Mutations in a nanobody directed at a Prevotellaceae Tat pathway signal sequence domain protein

The surface covered by this nanobody consists mainly of β-strands and adjoining loops, where lysines and polar side chains lie among a few nonpolar ones. It belongs to a Tat pathway signal sequence domain protein from Prevotellaceae. All structures and binding outcomes described here come from computation rather than experiment.

The target sequence is: MKRVLTMLTAAMLLAVAPLSAQNKKTETKESFGKKVSKFWKKTKKEMEDAGHELGDAIGFEDRIAREDDLVKVDGTYYMPIYKVNLYKGADADEYCEASRKKFGARYPNADIQSVVIPQADWISKTVKQNDKIKGYQQTLYCYVLARDGNDGYIYAKFVYARYKDVGGTYNPVSGMWGTWERTDVIPNATYTKLLNK

The starting nanobody sequence is: QVQLQESGGGLVQPGGSLRLSCAASGRTDNIDYMSWFRQAPGKEREFVATARWIFDSTFYADSVQGRFTVSRDNAKNTVYLQMNSLKPEDTAVYYCAIDYDDGSGRSYIYWGQGTQVTVSS

Predicted complex (target, then binder):
Amino acid sequence: MKRVLTMLTAAMLLAVAPLSAQNKKTETKESFGKKVSKFWKKTKKEMEDAGHELGDAIGFEDRIAREDDLVKVDGTYYMPIYKVNLYKGADADEYCEASRKKFGARYPNADIQSVVIPQADWISKTVKQNDKIKGYQQTLYCYVLARDGNDGYIYAKFVYARYKDVGGTYNPVSGMWGTWERTDVIPNATYTKLLNK
Amino acid sequence: QVQLQESGGGLVQPGGSLRLSCAASGRTDNIDYMSWFRQAPGKEREFVATARWIFDSTFYADSVQGRFTVSRDNAKNTVYLQMNSLKPEDTAVYYCAIDYDDGSGRSYIYWGQGTQVTVSS
């Protein structure tokens, strides 16, 4: 199986062209040109073979920074605008509604345009401890895009992670169940450019 | 192939501070993310914080936001969790976990053995 490029980890980014409504950053920072010393570029082939939705959406020129799920527009990194719900599980509405509700509580005046889960299935990783397989973690991401008045968009990423021991059943990971992982504030001109990616 | 060792746990009074370390050895050339998790007795393991190797990106659980800070030292392949304003509910075994890509498109999460943090008077 190819490298998984999905943002399984809870790296929260940023940030913020403060075009419009006051955004509170979720605690993430995005560094441009900072420390890249141990970051290793993966080849196009390895990324293409992962079945990775983001790799197909953002092109390979952005992989120099190894910022999975991100596209660079005018010197700032943004999440790609995912357009299609790919997850067809019976529980899809549960995750979308939970994410929508949490978003609306924070931004009650923003007009939600879409709520999408842009992955066909849970992303699975094998969990090891002392070189022994202990269990499996699965992750699902839900994205909420909202219009923020006439000034731009607010774009949020929510994570749902679950874990099972070998032979067990999946249970939610506390602290990673409907957790607000990232918010981007997207000016109108930037949004137009992101749509063409 | 990756070994993780946590250290720096101990007994501390409420309001005190501790600094945990997680040293990585073995195949450390493809580490993208490091996370801290914790597990209190009788509870499931829960997420605490994550750091990204490349872009000083960090993410914290709501329960620790503003009190805990994750940082790293690339020369030592070590990440740190600075825990301030500790509360009794922070008592747990703390685990380091890394997201490792083996170069063939497979991704793994490796867990350390844990270090005990006890917050009690």
């Amino acid at each position: 199986m190819k490298r998984v490029l999905t943002m399984l980890t809870a790296a929260m980014l940023l940030a913020v062209a403060p075009l419009s409504a006051q955004n509170k950053k979720t605690e993430t920072k995005e560094s441009f040109g900072k420390k890249v010393s141990k970051f290793w570029k993966k080849t196009k082939k390895e990324m293409e073979d992962a079945g990775h939705e983001l790799g197909d959406a953002i092109g390979f020129e952005d992989r120099i920074a190894r910022e999975d799920d991100l596209v660079k527009v005018d010197g700032t990194y943004y999440m790609p605008i995912y357009k299609v719900n790919l997850y067809k599980g019976a529980d899809a509405d549960e995750y979308c509604e939970a994410s929508r509700k949490k978003f609306g509580a924070r931004y009650p005046n923003a007009d939600i345009q879409s709520v999408v889960i842009p992955q066909a299935d849970w992303i699975s990783k094998t969990v090891k401890q002392n070189d022994k397989i202990k269990g499996y973690q699965q992750t699902l991401y839900c994205y909420v895009l909202a219009r923020d008045g006439n000034d731009g968009y607010i774009y949020a990423k929510f994570v749902y992670a679950r874990y099972k021991d070998v032979g067990g059943t999946y249970n939610p990971v506390s602290g990673m169940w409907g957790t607000w992982e990232r918010t981007d504030v997207i000016p109108n001109a930037t949004y137009t450019k992101l749509l063409n990616k | 192939q990756v070994q993780l060792q946590e250290s720096g746990g101990g007994l501390v009074q409420p309001g005190g501070s501790l600094r945990l370390s997680c040293a990585a050895s073995g195949r450390t050339d493809n580490i993208d993310y490091m996370s801290w998790f914790r597990q209190a007795p009788g509870k499931e393991r829960e997420f605490v914080a994550t750091a990204r190797w490349i872009f000083d990106s960090t993410f914290y659980a709501d329960s620790v936001q503003g009190r805990f800070t994750v940082s790293r030292d690339n020369a030592k392949n070590t990440v740190y969790l600075q825990m301030n304003s500790l509360k009794p509910e922070d008592t747990a075994v703390y685990y380091c976990a890394i997201d490792y890509d083996d170069g063939s498109g497979r991704s793994y999460i490796y867990w350390g053995q844990g270090t005990q943090v006890t917050v009690s008077s």

Residues are numbered sequentially along each chain, without an antibody numbering scheme. In the starting model, the end of the binder's CDR3 loop runs alongside a target strand, with binder Ile109 and Trp111 hydrogen-bonded to its backbone in the stretch from target Thr126 to Lys128. Each trial is compared with the parent sequence, meaning the best design up to that point.

Trial 1 makes the mutation Phe55→Gly in CDR2, where the phenylalanine has no persistent contact with the target. The variant comes out ahead in the prediction and becomes the parent sequence. Gly55 has no persistent contact either, while the pose shifts and binder Phe37 loses its packing against target Met176. A more flexible loop may help, but the contacts do not explain the gain.

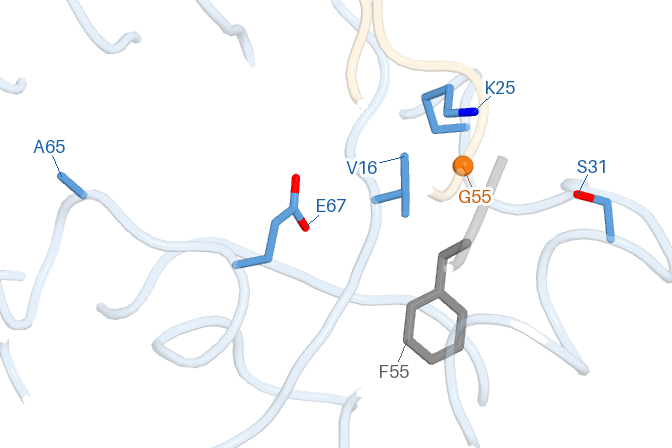
Phe55→Gly is shown with the old side chain in gray, the new residue in orange, and target residues including Lys25, Ala65 and Glu67 in blue. In every panel, a dashed line is a polar contact in that particular model; only those that persist from model to model count as bonds in the text.

Trial 2 combines Gly105→Ala and Tyr108→Glu in CDR3. Gly105 only grazes target Met1, whereas Tyr108 lies against target Thr126 and Lys128. The result is a large predicted loss. The variant cannot be placed reliably on the target, so its contacts are unknown, and this trial alone cannot separate the mutations.

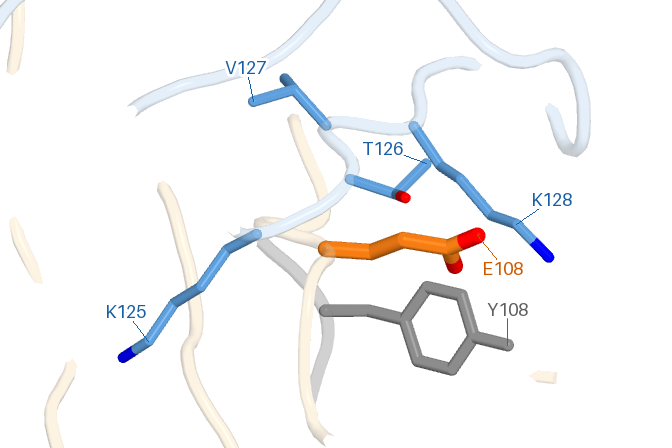
Tyr108→Glu is overlaid on the parent pose beside target Lys125 through Lys128.

Trial 3 tests Tyr108→Glu alone, replacing the ring that rests on target Thr126 and Lys128. It is computed to be strongly unfavorable, again without a dependable pose. This mutation is therefore sufficient for a loss like that in trial 2. Although glutamate could in principle pair with the lysine, it probably cannot replace the ring's broad packing surface.

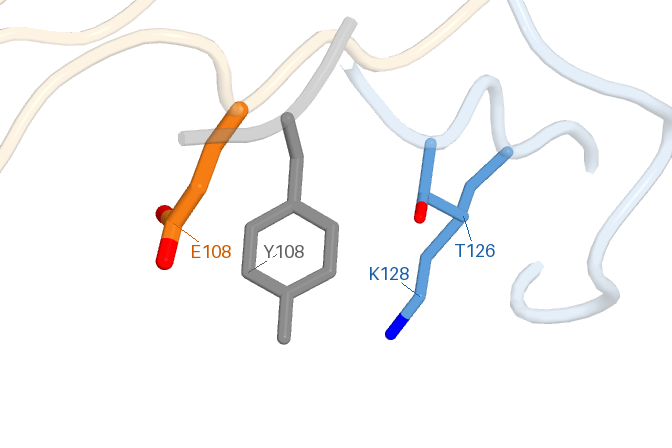
Tyr108→Glu is drawn on the parent pose with target Thr126 and Lys128.

Trial 4 introduces Phe59→Gly in CDR2, at a ring that sits against target Thr179 and Glu181 in the parent sequence. The variant comes out behind in the prediction. Gly59 keeps no regular contact, and the binder adopts a different pose, suggesting that the ring helps to set its orientation.

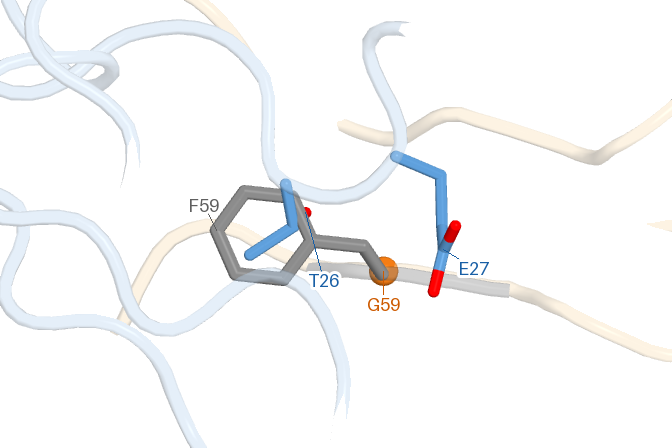
Phe59→Gly appears near target Thr26 and Glu27, with the parent binder overlaid on the variant's pose.

Trial 5 makes Asp99→Tyr in CDR3, where the aspartate lies against target Lys125 and forms a salt bridge with it. A large predicted loss follows, and no reliable arrangement of the complex emerges. Tyrosine is neutral and much bulkier, so the likely causes are the missing charge pair and possibly crowding around the lysine.

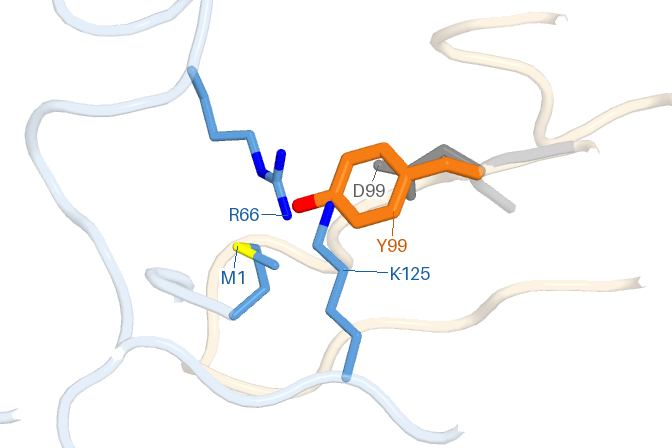
Asp99→Tyr is overlaid on the parent pose with target Met1, Arg66 and Lys125.

Trial 6 pairs Gly105→Gln with Tyr108→Gln, changing the glycine that brushes target Met1 and the tyrosine on target Thr126 and Lys128. The pair comes out far behind in the prediction, with its placement uncertain. The result fits a need for the ring at binder position 108, although the glutamine at 105 could also contribute.

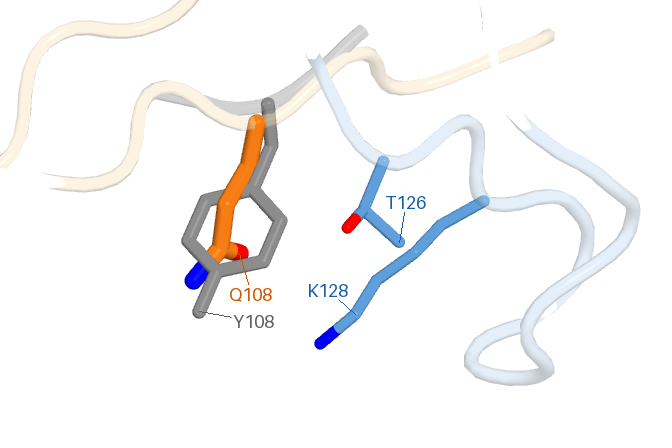
Tyr108→Gln is shown on the parent pose next to target Thr126 and Lys128.

Trial 7 combines Asn30→Ile in CDR1 with Gly105→Thr. Asn30 has no consistent target partner, and Gly105 makes only glancing contact with target Met1. The combination is computed to be strongly unfavorable and yields no trustworthy pose. Such sparse contacts do not account for the loss. A β-branched threonine might restrict CDR3, but neither mutation is isolated.

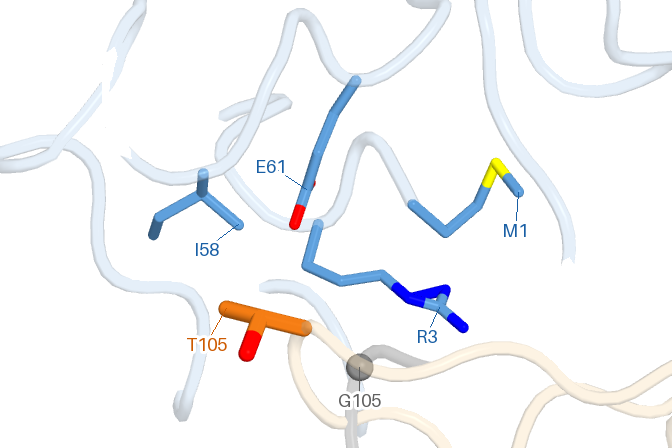
Gly105→Thr is drawn on the parent pose among target Met1, Arg3, Ile58 and Glu61.

Trial 8 introduces Gly105→Pro and Tyr108→Arg, at the light contact with target Met1 and the packing against target Thr126 and Lys128, respectively. The predicted loss is large, and the binding geometry is unresolved. Proline may constrain the loop, while arginine would bring positive charge close to the target lysine, so either could be responsible.

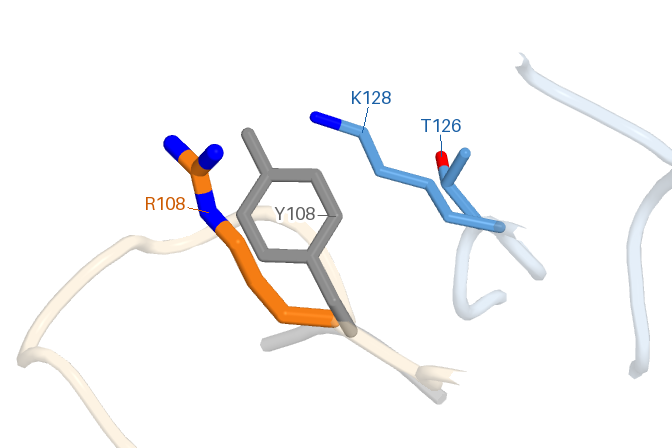
Tyr108→Arg is superimposed on the parent pose with target Thr126 and Lys128.

Trial 9 makes Tyr110→Arg in CDR3, at another ring that leans on target Lys128. The variant falls far behind in the prediction and cannot be positioned with confidence. An aromatic face suits the long hydrocarbon stem of lysine, and arginine probably gives up that fit while adding charge repulsion.

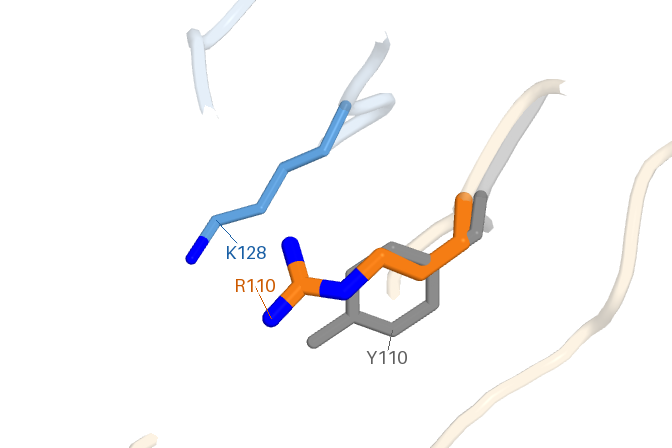
Tyr110→Arg is overlaid on the parent pose beside target Lys128.

Trial 10 combines Phe59→Met with Ile109→Val. Phe59 covers target Thr179 and Glu181, while Ile109 in CDR3 nestles against target Lys125, Val127 and Gln137 and shares backbone hydrogen bonds with Thr126 and Lys128. Together the mutations are computed to be strongly unfavorable, leaving no dependable model of the contacts. Both replacements are hydrophobic, which suggests that shape matters at one or both sites.

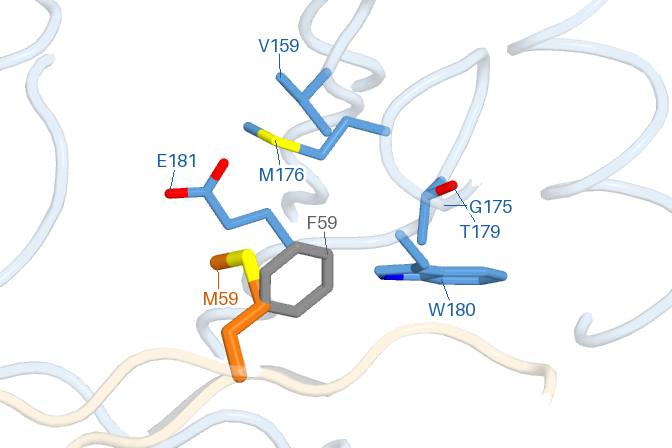
Phe59→Met is drawn on the parent pose with target residues including Met176, Thr179 and Glu181.

Trial 11 joins Asp56→Gly in CDR2 to Tyr108→Glu. Asp56 just reaches target Thr28, and Tyr108 rests on target Thr126 and Lys128. The outcome is a large predicted loss with no reliable placement. Since Tyr108→Glu does this alone, the trial shows only that Asp56→Gly does not rescue it.

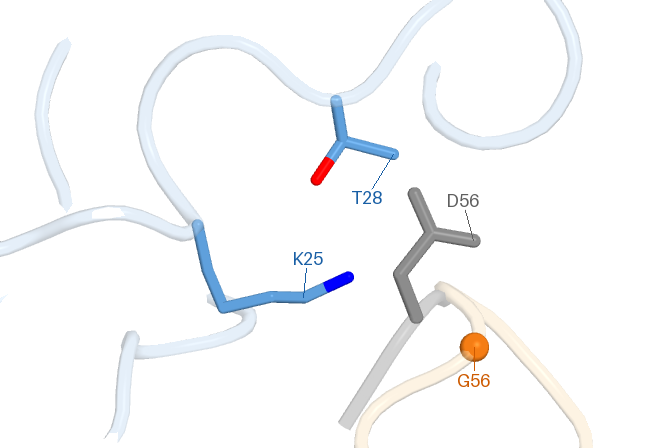
Asp56→Gly is shown on the parent pose near target Lys25 and Thr28.

Trial 12 makes Asp101→Tyr and Tyr108→Phe in CDR3, where Asp101 forms a salt bridge with target Arg3 and Tyr108 contacts target Thr126 and Lys128. The variant comes out far behind in the prediction, and its pose is uncertain. Phenylalanine preserves the ring, making the lost salt bridge a plausible cause, but a role for the Tyr108 hydroxyl cannot be excluded.

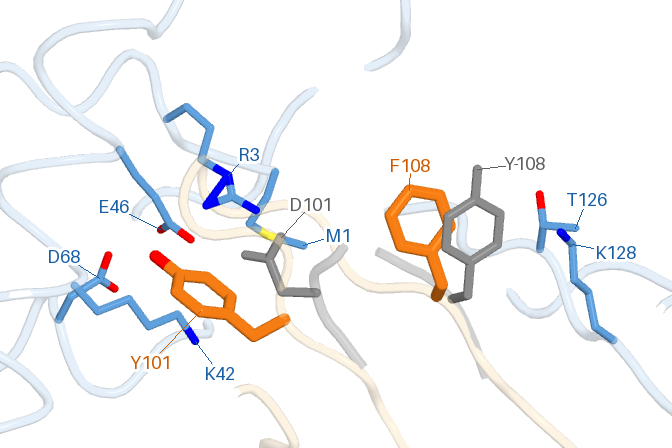
Asp101→Tyr and Tyr108→Phe are overlaid on the parent pose with target residues including Arg3, Thr126 and Lys128.

Trial 13 pairs Phe59→His with Gly105→Gln, altering the ring on target Thr179 and Glu181 and the glycine that skims target Met1. This gives a predicted loss. The binder takes a different pose, with His59 against target Pro18 and Gln105 lacking a regular partner. The reorientation recalls trial 4 and may mean that a more polar ring holds the original site poorly, though the effects are not separated.

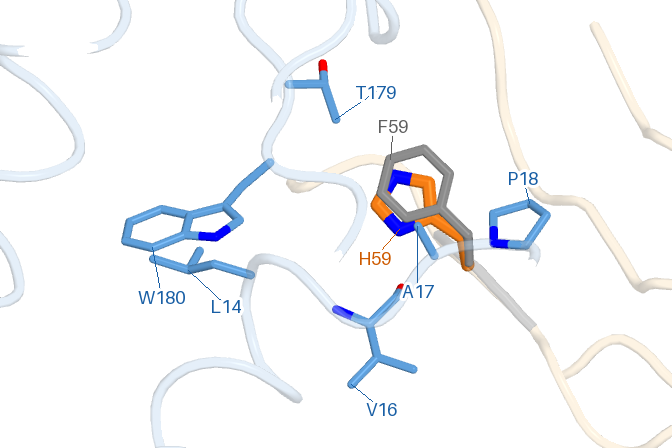
Phe59→His appears with target residues including Pro18, Thr179 and Trp180, with the parent binder overlaid on the variant's pose.

Trial 14 tests Phe59→Ser, again at the ring contacting target Thr179 and Glu181. The mutation is computed to be strongly unfavorable, and no convincing pose results. Serine is probably too small to supply the same packing, although the contacts do not explain why it fares worse than glycine.

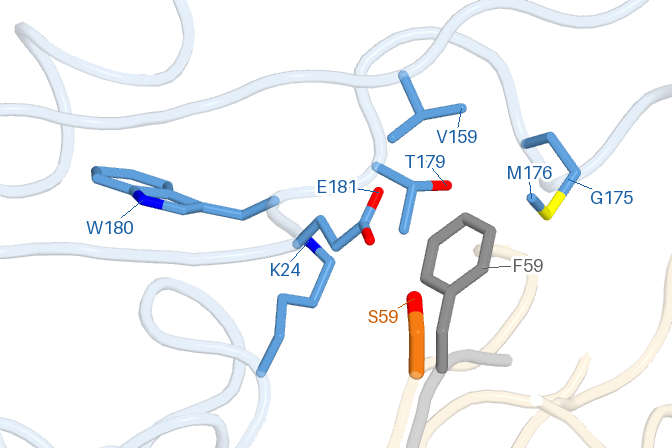
Phe59→Ser is shown with target residues including Val159, Thr179 and Glu181.

Trial 15 isolates Ile109→Val, shortening the side chain that meets target Lys125, Val127 and Gln137. It comes out behind in the prediction. Val109 retains the backbone hydrogen bonds and the packing against Lys125 and Val127, but no longer reaches Gln137. The pose shifts, and binder Asp99 and Ser107 lose their packing against target Lys125. The extra carbon of isoleucine thus appears to help seat CDR3, and the larger loss in trial 10 suggests a further cost from Phe59→Met.

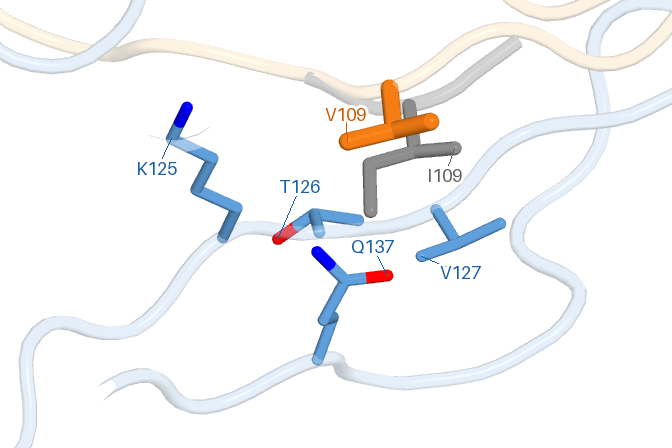
Ile109→Val is shown against target Lys125, Thr126, Val127 and Gln137.

Trial 16 combines Trp53→Arg in CDR2 with Gly105→Asp. Trp53 has no lasting target contact, and Gly105 only grazes target Met1. The result is a large predicted gain, and this variant becomes the parent sequence. Arg53 also lacks a lasting contact, while Asp105 lightly touches target Arg3. As the pose shifts, binder Phe37 regains its packing against target Met176, and binder Ser107 adds a backbone hydrogen bond to target Thr126. Extended strand pairing may underlie the gain, perhaps aided by attraction between Asp105 and the target arginine, but neither mutation can be credited alone.

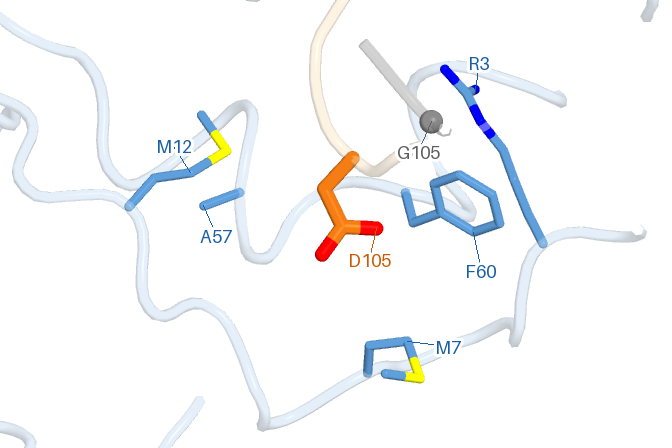
Gly105→Asp is shown with target residues including Arg3, Met7 and Phe60.

Trial 17 introduces Tyr110→Asn into the new parent sequence, at the ring lying on target Lys128. The variant comes out far behind in the prediction and has no reliable placement. Neutral asparagine fares poorly just as arginine does, so loss of aromatic packing is a likelier shared cause than charge repulsion.

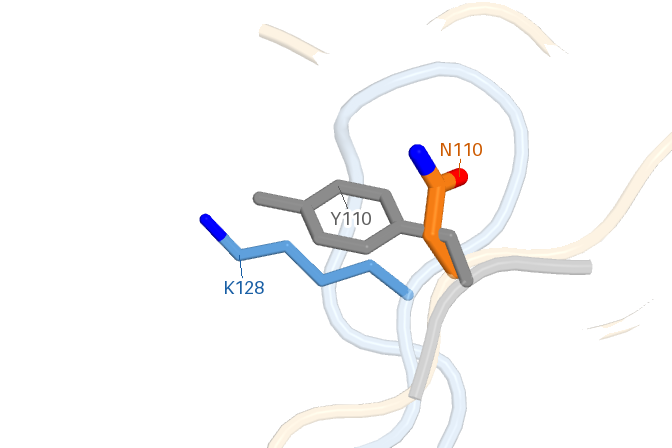
Tyr110→Asn is drawn on the parent pose beside target Lys128.

The best design overall is that of trial 16, which carries Trp53→Arg, Phe55→Gly and Gly105→Asp. It comes out far ahead of the starting nanobody in the prediction, although confidence in its modelled interface is only moderate.

Its sequence is: QVQLQESGGGLVQPGGSLRLSCAASGRTDNIDYMSWFRQAPGKEREFVATARRIGDSTFYADSVQGRFTVSRDNAKNTVYLQMNSLKPEDTAVYYCAIDYDDGSDRSYIYWGQGTQVTVSS

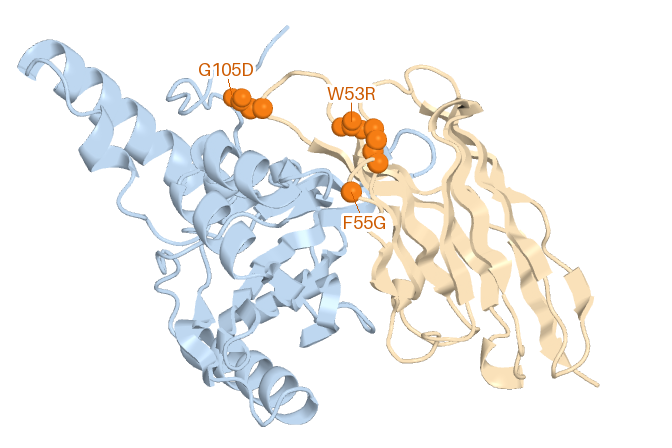
The whole final complex is shown with the target in pale blue, the binder in pale orange, and Trp53→Arg, Phe55→Gly and Gly105→Asp marked by orange spheres.

Against this target, the predictions favor a binder whose residues 107 to 111 pair with the backbone of the target strand around Thr126 and Lys128. They favor tyrosines at binder positions 108 and 110 to pack against target Lys128, isoleucine at 109 to reach across target Lys125, Val127 and Gln137, and aspartate at 99 to pair with target Lys125. On a second patch, phenylalanine at binder position 59 is preferred against target Thr179 and Glu181. The final model also places binder Phe37 and Phe47 on target Met176, with salt bridges from binder Arg52, Asp62 and Asp101 to target Asp68, Lys102 and Arg63, respectively, though no trial isolates these contacts.

The predicted gains come from positions with little or no direct contact, namely glycine at binder position 55 and arginine at 53 together with aspartate at 105, but trial 7 shows that such positions are not always tolerant. The predictions argue against replacing the rings at binder positions 59, 108 and 110 with small, polar or charged residues, exchanging the acid at 99 for a bulky neutral side chain, or shortening the isoleucine at 109.